The target is a sugar-non-specific nuclease inhibitor NuiA-like protein from Polyangiaceae, or possibly one domain of it. Its binding site spans helix, strand and loop, mixing acidic side chains with small polar residues and hydrophobic patches.

Target sequence: MLGQKLEPLMQSIEEAAAGLLFPSESDFPIEAYRFGPEEPSPEVLVHARGLPLDTPVEQTTVASFFEGVVEGDDDTAGRFRALVDLLERELSDLRVYRVGKVDIEAFVLGRHPSGVWLGVTTKLVET

The starting design, a 63-residue minibinder: QLALANYKNYTKKDRKELRRLKRLLRKYRKLYRKEGGKRGKSYRNYWKVLRQFKKFQRKIASQ

Predicted starting complex, target first:
């Protein structure tokens, strides 16, 4: 069986993330996100988002980013685990970029076998 | 932006507690960043305090 093609995978990610809110000082939805064929990096992301070149970008791991939401036996934690499992199964070289300060755009991106980078995005507030 | 909208009607004690929780969030974020963003004690403490902060926000919002 082939892995999921790009468009069905995007749909699966949308369905897995539907209704999930990522907690910070605010709650924001988690959305499927297609980055494209270029490898993400702080500079490429800042350019892609139309942000000043000196915008701070922090890189972290998928495990660290999701640690606090995958714990426990509640339905929401189970859904976060399912989302992370889906990303890890279908994508390689997963990375998390946190772009900005106070009002942060978070990008969880991995490489699809087609060569396209994709995953999810959300927003955070950290004052 | 969202939590601050509920401060108008809260007691002096509530505002003090919210400031305390925010200070702890900043403390553990700072330690987590110093550790290079790895999973660890500081990141777990951050999440513990964040859960307390969100619980407090819900309490205030339900007044």
């Amino acid at each position: 069986m082939l892995g999921q093609k790009l468009e069905p995978l995007m749909q699966s990610i949308e369905e897995a993330a539907a209704g999930l809110l990522f907690p910070s000082e605010s709650d924001f939805p988690i959305e499927a996100y297609r980055f494209g064929p270029e490898e993400p990096s702080p500079e490429v992301l800042v350019h892609a988002r139309g942000l000043p070149l000196d915008t701070p970008v922090e890189q972290t791991t998928v495990a660290s980013f999701f640690e606090g939401v995958v714990e426990g036996d509640d339905d929401t934690a189970g859904r976060f685990r399912a989302l992370v499992d889906l990303l890890e199964r279908e994508l390689s070289d997963l990375r998390v970029y946190r772009v900005g300060k106070v009002d942060i755009e978070a990008f969880v991106l991995g490489r699809h076998p087609s060569g396209v980078w994709l995953g999810v995005t959300t927003k955070l507030v950290e004052t | 932006q969202l939590a601050l909208a509920n401060y108008k009607n809260y007691t002096k004690k509530d505002r003090k507690e919210l400031r305390r929780l925010k200070r702890l969030l900043r403390k553990y974020r700072k330690l987590y960043r110093k550790e290079g963003g790895k999973r660890g004690k500081s990141y777990r403490n951050y999440w513990k305090v964040l859960r307390q902060f969100k619980k407090f926000q819900r309490k205030i919002a339900s007044q």

Nothing here comes from a lab bench: the structures and the changes in binding are all computed.

Trial 1: what comes of N to K at position 6, in the binder's opening loop, with Y to N at position 46, in helix 2?

Prediction: The design ranks better, and both substitutions carry forward. Y46 only grazes target E126, and neither new residue makes a lasting contact. Binder R33 now rests against target E58, but the contacts offer no direct explanation.

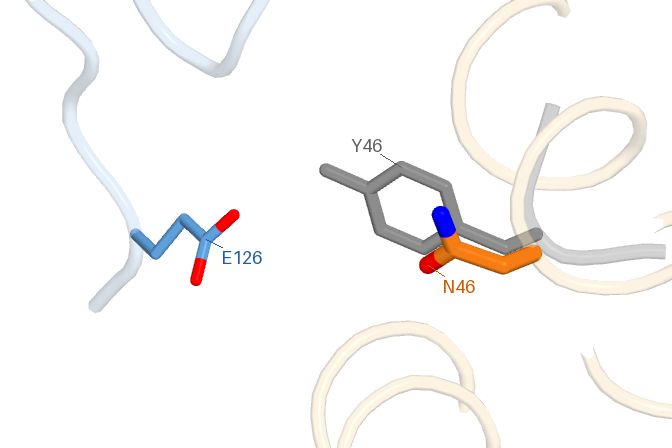
Y to N at position 46 near target E126, with the old side chain gray, the new one orange and the target blue. Dashes in these pictures mark polar contacts in a single prediction; the description keeps to bonds found in a majority of the models.

Trial 2: how does R to G at position 29, in helix 1, fare?

Prediction: A large predicted loss. R29 forms salt bridges with target E25 and E126 and hydrogen-bonds to the backbone of target T127. With glycine, the binder cannot be placed reliably, probably because those links are gone.

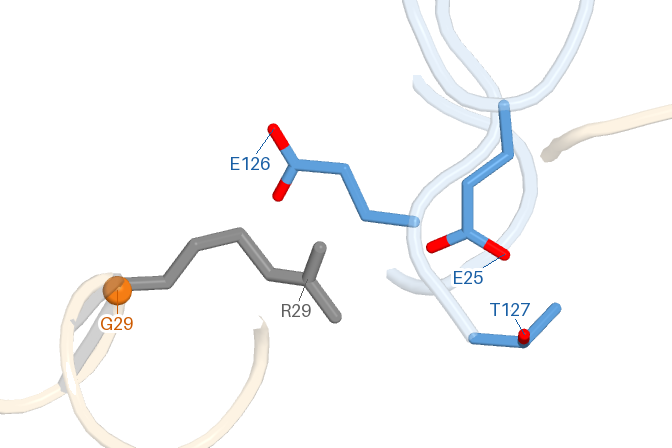
R to G at position 29, overlaid on the earlier pose beside target E25, E126 and T127.

Trial 3: what about Y to N at position 43, in helix 2?

Prediction: Predicted binding is greatly improved, making this the best design so far. Tyrosine lies against target S64 and E67 and hydrogen-bonds to the S64 backbone. Asparagine keeps that bond and also bonds to E67, so a compact amide seems to suit this polar spot. Binder Y32 gains packing and a hydrogen bond with target S64 as well.

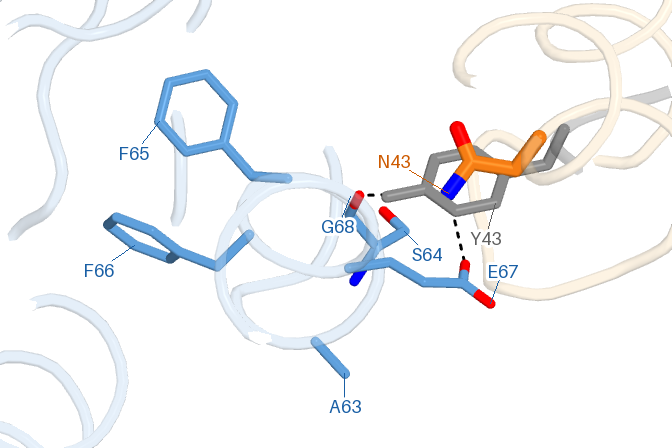
Y to N at position 43, with target A63 through G68.

Trial 4: what follows from L to Y at position 2, K to R at position 22 and S to A at position 42?

Prediction: Predicted affinity rises, and all three are kept. In the opening loop, L2 has no steady partner by this stage, whereas Y2 nestles against target V102, V125 and T127 and hydrogen-bonds to target D103. In helix 1, R22 keeps lysine's bond to target T127 but loses its salt bridge to target E25. Position 42, in helix 2, stays out of contact. The tyrosine is a plausible contributor, though no variant isolates it.

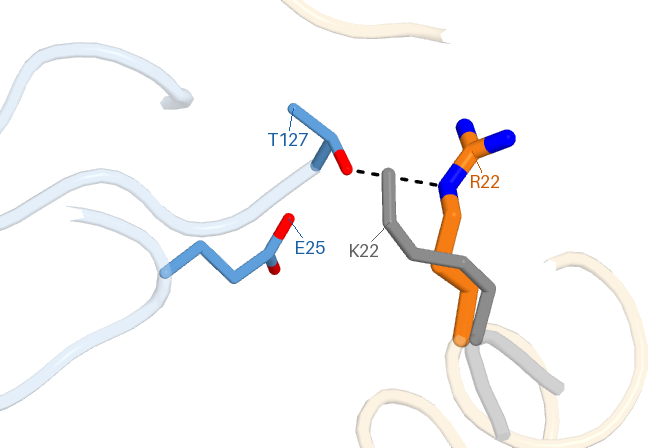
K to R at position 22, with target E25 and T127.

Trial 5: how does Q to V at position 57, in helix 2, compare?

Prediction: It ranks worse than the best design so far. Glutamine hydrogen-bonds to the backbone of target E25, which valine's short, nonpolar side chain cannot do. Contacts gained elsewhere apparently fail to compensate.

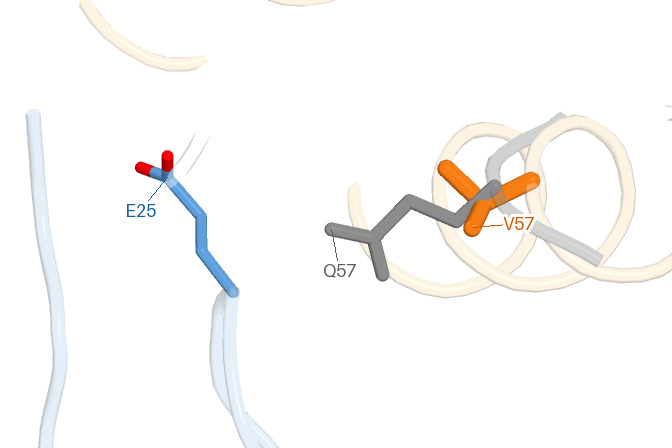
Q to V at position 57, beside target E25.

Trial 6: what does G to N at position 40, in the loop between the helices, do?

Prediction: It is predicted to destabilize the complex severely. Glycine merely brushes target E67, while asparagine hydrogen-bonds to target S64. However, binder G37 loses its backbone bond to that serine, and binder R39 stops packing against target A63 and S64. The loop may need a shape that glycine adopts more easily.

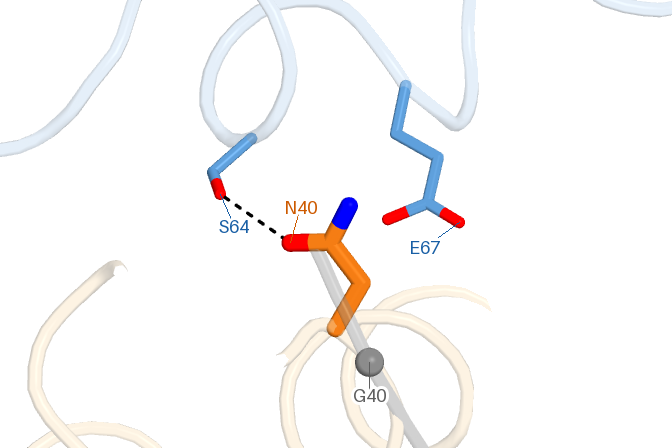
G to N at position 40, with target S64 and E67.

Trial 7: and F to L at position 53, in helix 2?

Prediction: Predicted binding is essentially unchanged, and F53 stays. Leucine leans on target E25 as phenylalanine does, suggesting that the ring is dispensable. Some other contacts lapse, including the salt bridge from binder R29 to target E25.

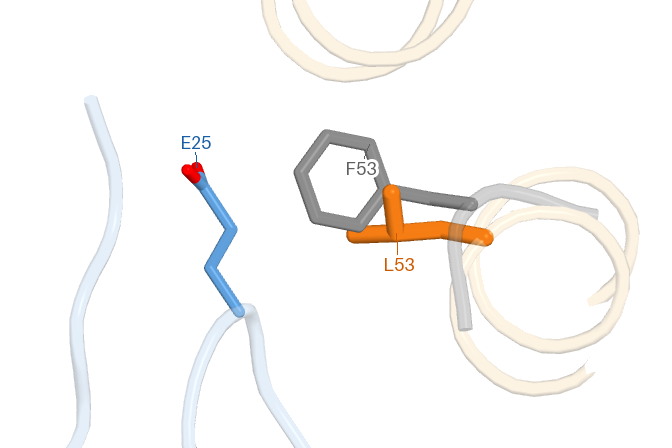
F to L at position 53, beside target E25.

Trial 8: what happens with K to E at position 54, in helix 2?

Prediction: Predicted affinity falls sharply. Lysine pairs with target D27 and hydrogen-bonds to the backbone of target S24. Glutamate presumably turns attraction into repulsion, and no dependable binding arrangement emerges.

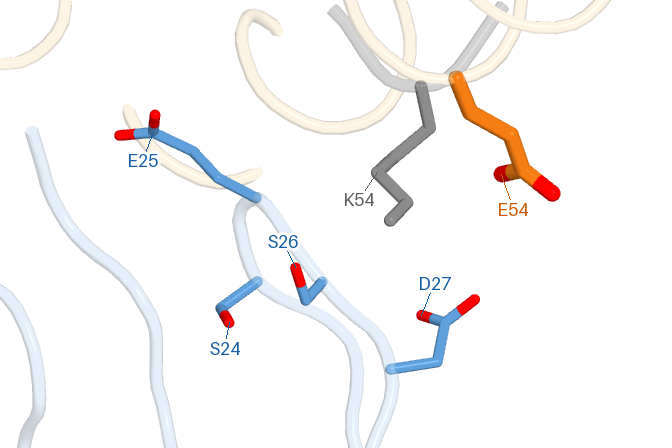
K to E at position 54, overlaid on the earlier pose beside target S24 through D27.

Trial 9: how about K to Y at position 6 with R to Y at position 29?

Prediction: The pair ranks far worse. The binder's placement becomes uncertain. K6 has no regular target contact to lose, so suspicion falls on position 29, where neutral tyrosine cannot replace arginine's salt bridges to target E25 and E126.

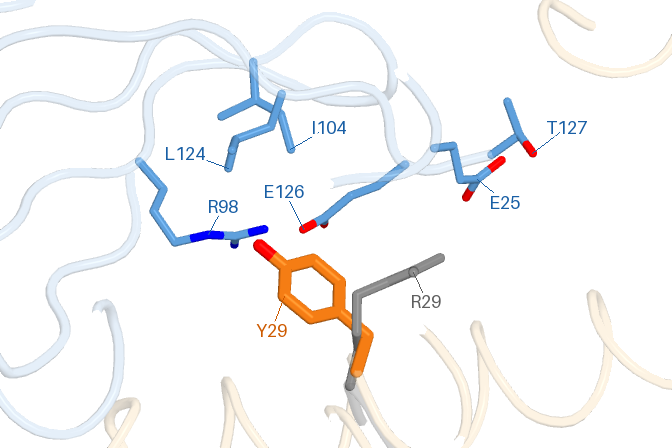
R to Y at position 29, overlaid on the earlier pose near target residues including E25, E126 and T127.

Trial 10: where does Y to E at position 32, in helix 1, lead?

Prediction: Predicted binding is greatly reduced. Tyrosine covers target T60 and S64 and hydrogen-bonds to the serine. The variant finds no convincing fit, perhaps because glutamate removes the ring while bringing negative charge to an acidic surface.

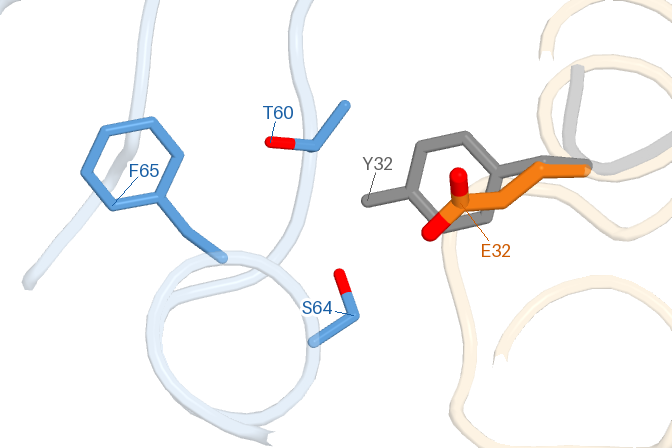
Y to E at position 32, overlaid on the earlier pose beside target T60, S64 and F65.

Trial 11: what is the effect of K to N at position 6 with N to S at position 43?

Prediction: A predicted loss. Position 6 still has no stable partner. S43 keeps the hydrogen bond to target E67 but loses the one to the target S64 backbone, possibly for lack of reach. Binder Y2 also loses its bond to target D103. Either substitution could contribute.

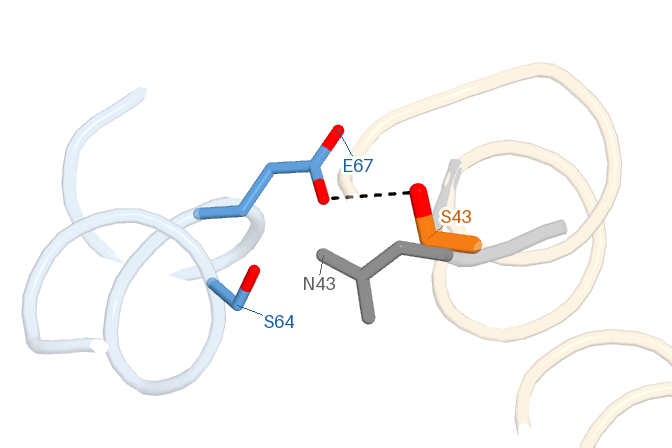
N to S at position 43, with target S64 and E67.

Trial 12: what about R to P at position 29, R to K at position 39 and R to Q at position 44?

Prediction: Together they are predicted to destabilize the complex greatly. No trustworthy bound structure results. Proline removes R29's salt bridges and may distort helix 1. The other substitutions replace a loop arginine that pairs with target E67 and a helix 2 arginine that hardly reaches it, so the blame cannot be apportioned.

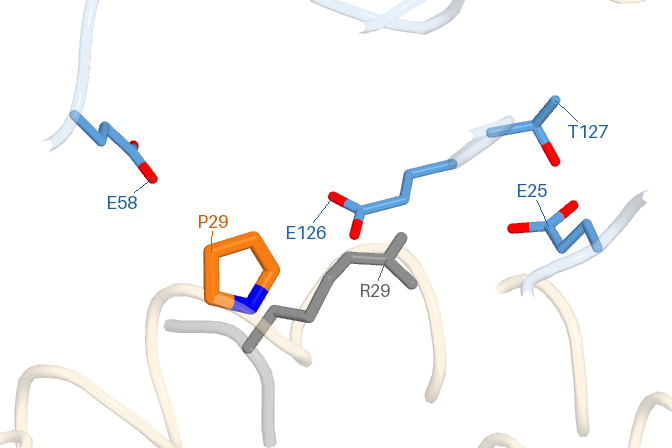
R to P at position 29, overlaid on the earlier pose beside target E25, E58, E126 and T127.

Trial 13: how do R to N at position 39, F to K at position 53 and K to N at position 54 fare?

Prediction: They rank far worse. N39 gives up arginine's contacts with target A63, S64 and E67, and K53 only skims target E25, where phenylalanine packs. N54 retains the bond to the target S24 backbone but not the salt bridge to target D27. Lost charge pairing is a likely factor.

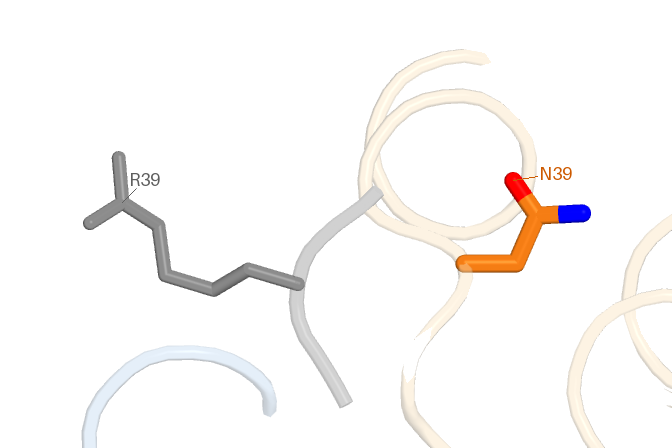
R to N at position 39, with the old binder overlaid on the new pose.

Trial 14: what does W to I at position 47, in helix 2, do?

Prediction: Predicted affinity holds about level, and W47 stays. Tryptophan spreads over target F22, P23, G68 and V69, while the smaller isoleucine sits against target E67 and G68. The contacts do not explain why this matters so little.

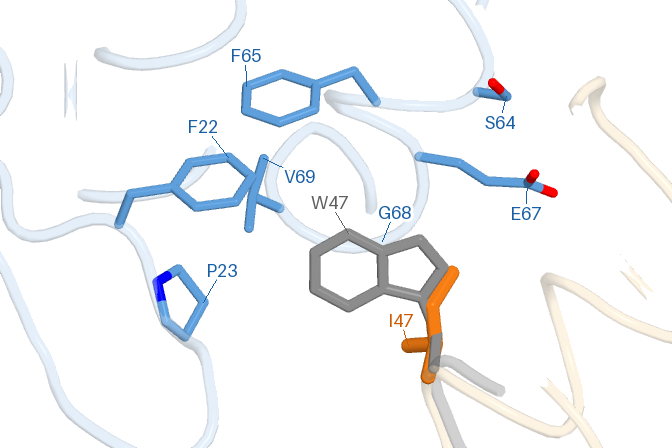
W to I at position 47, with target residues including F22, P23, E67, G68 and V69.

Trial 15: what comes of K to E at position 38 and R to A at position 39, both in the connecting loop?

Prediction: Predicted binding is reduced. K38 lightly touches target T61 and S64, while R39 supplies packing and a salt bridge to target E67. Neither replacement holds a contact. The missing arginine and the added negative charge may both matter.

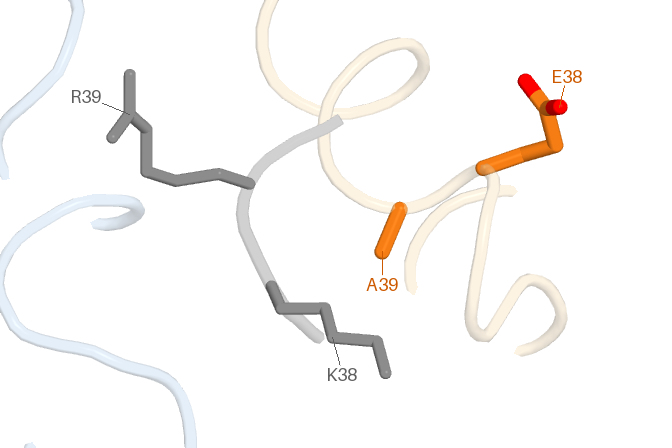
K to E at position 38 and R to A at position 39, with the old binder overlaid on the new pose.

Trial 16: how about R to E at position 29, R to K at position 39 and Q to E at position 57?

Prediction: Predicted affinity falls steeply. The binder has no well-defined place on the target. K39 preserves the positive charge that faces target E67, but the new glutamates replace residues that bond to target E25, making repulsion a reasonable inference.

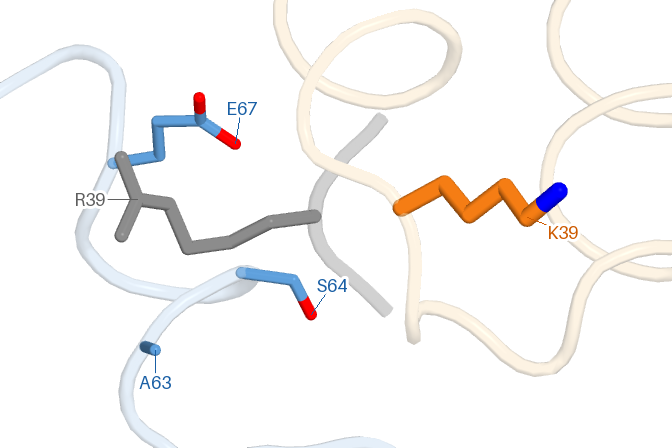
R to K at position 39, overlaid on the earlier pose beside target A63, S64 and E67.

The best design overall comes from trial 4 and ranks far better than the start. Its new residues are Y2, K6, R22, A42, N43 and N46.

Final sequence: QYALAKYKNYTKKDRKELRRLRRLLRKYRKLYRKEGGKRGKANRNNWKVLRQFKKFQRKIASQ

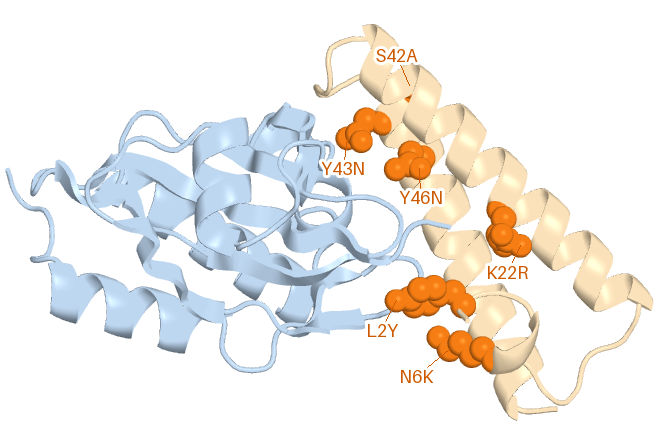
The final complex, with the target pale blue, the binder pale orange and the side chains that differ from the start as orange spheres.

So what does this target want? The predictions favor positive side chains facing its acids: binder R29 against target E25 and E126, and binder K54 against target D27. Binder R39 against target E67 looks useful too, though it is only ever changed in combination.

Around target S64, they favor tyrosine at binder position 32, asparagine at 43 and glycine at 40. Glutamine at binder position 57 supplies a bond to the target backbone, and tyrosine at 2 may add useful packing. Binder positions 47 and 53 tolerate the smaller hydrophobic residues tried.

The predictions argue against glutamates facing this acidic surface, against removing the charge at binder position 29 or 54, and against adding a hydrogen bond at the expense of the connecting loop's fit.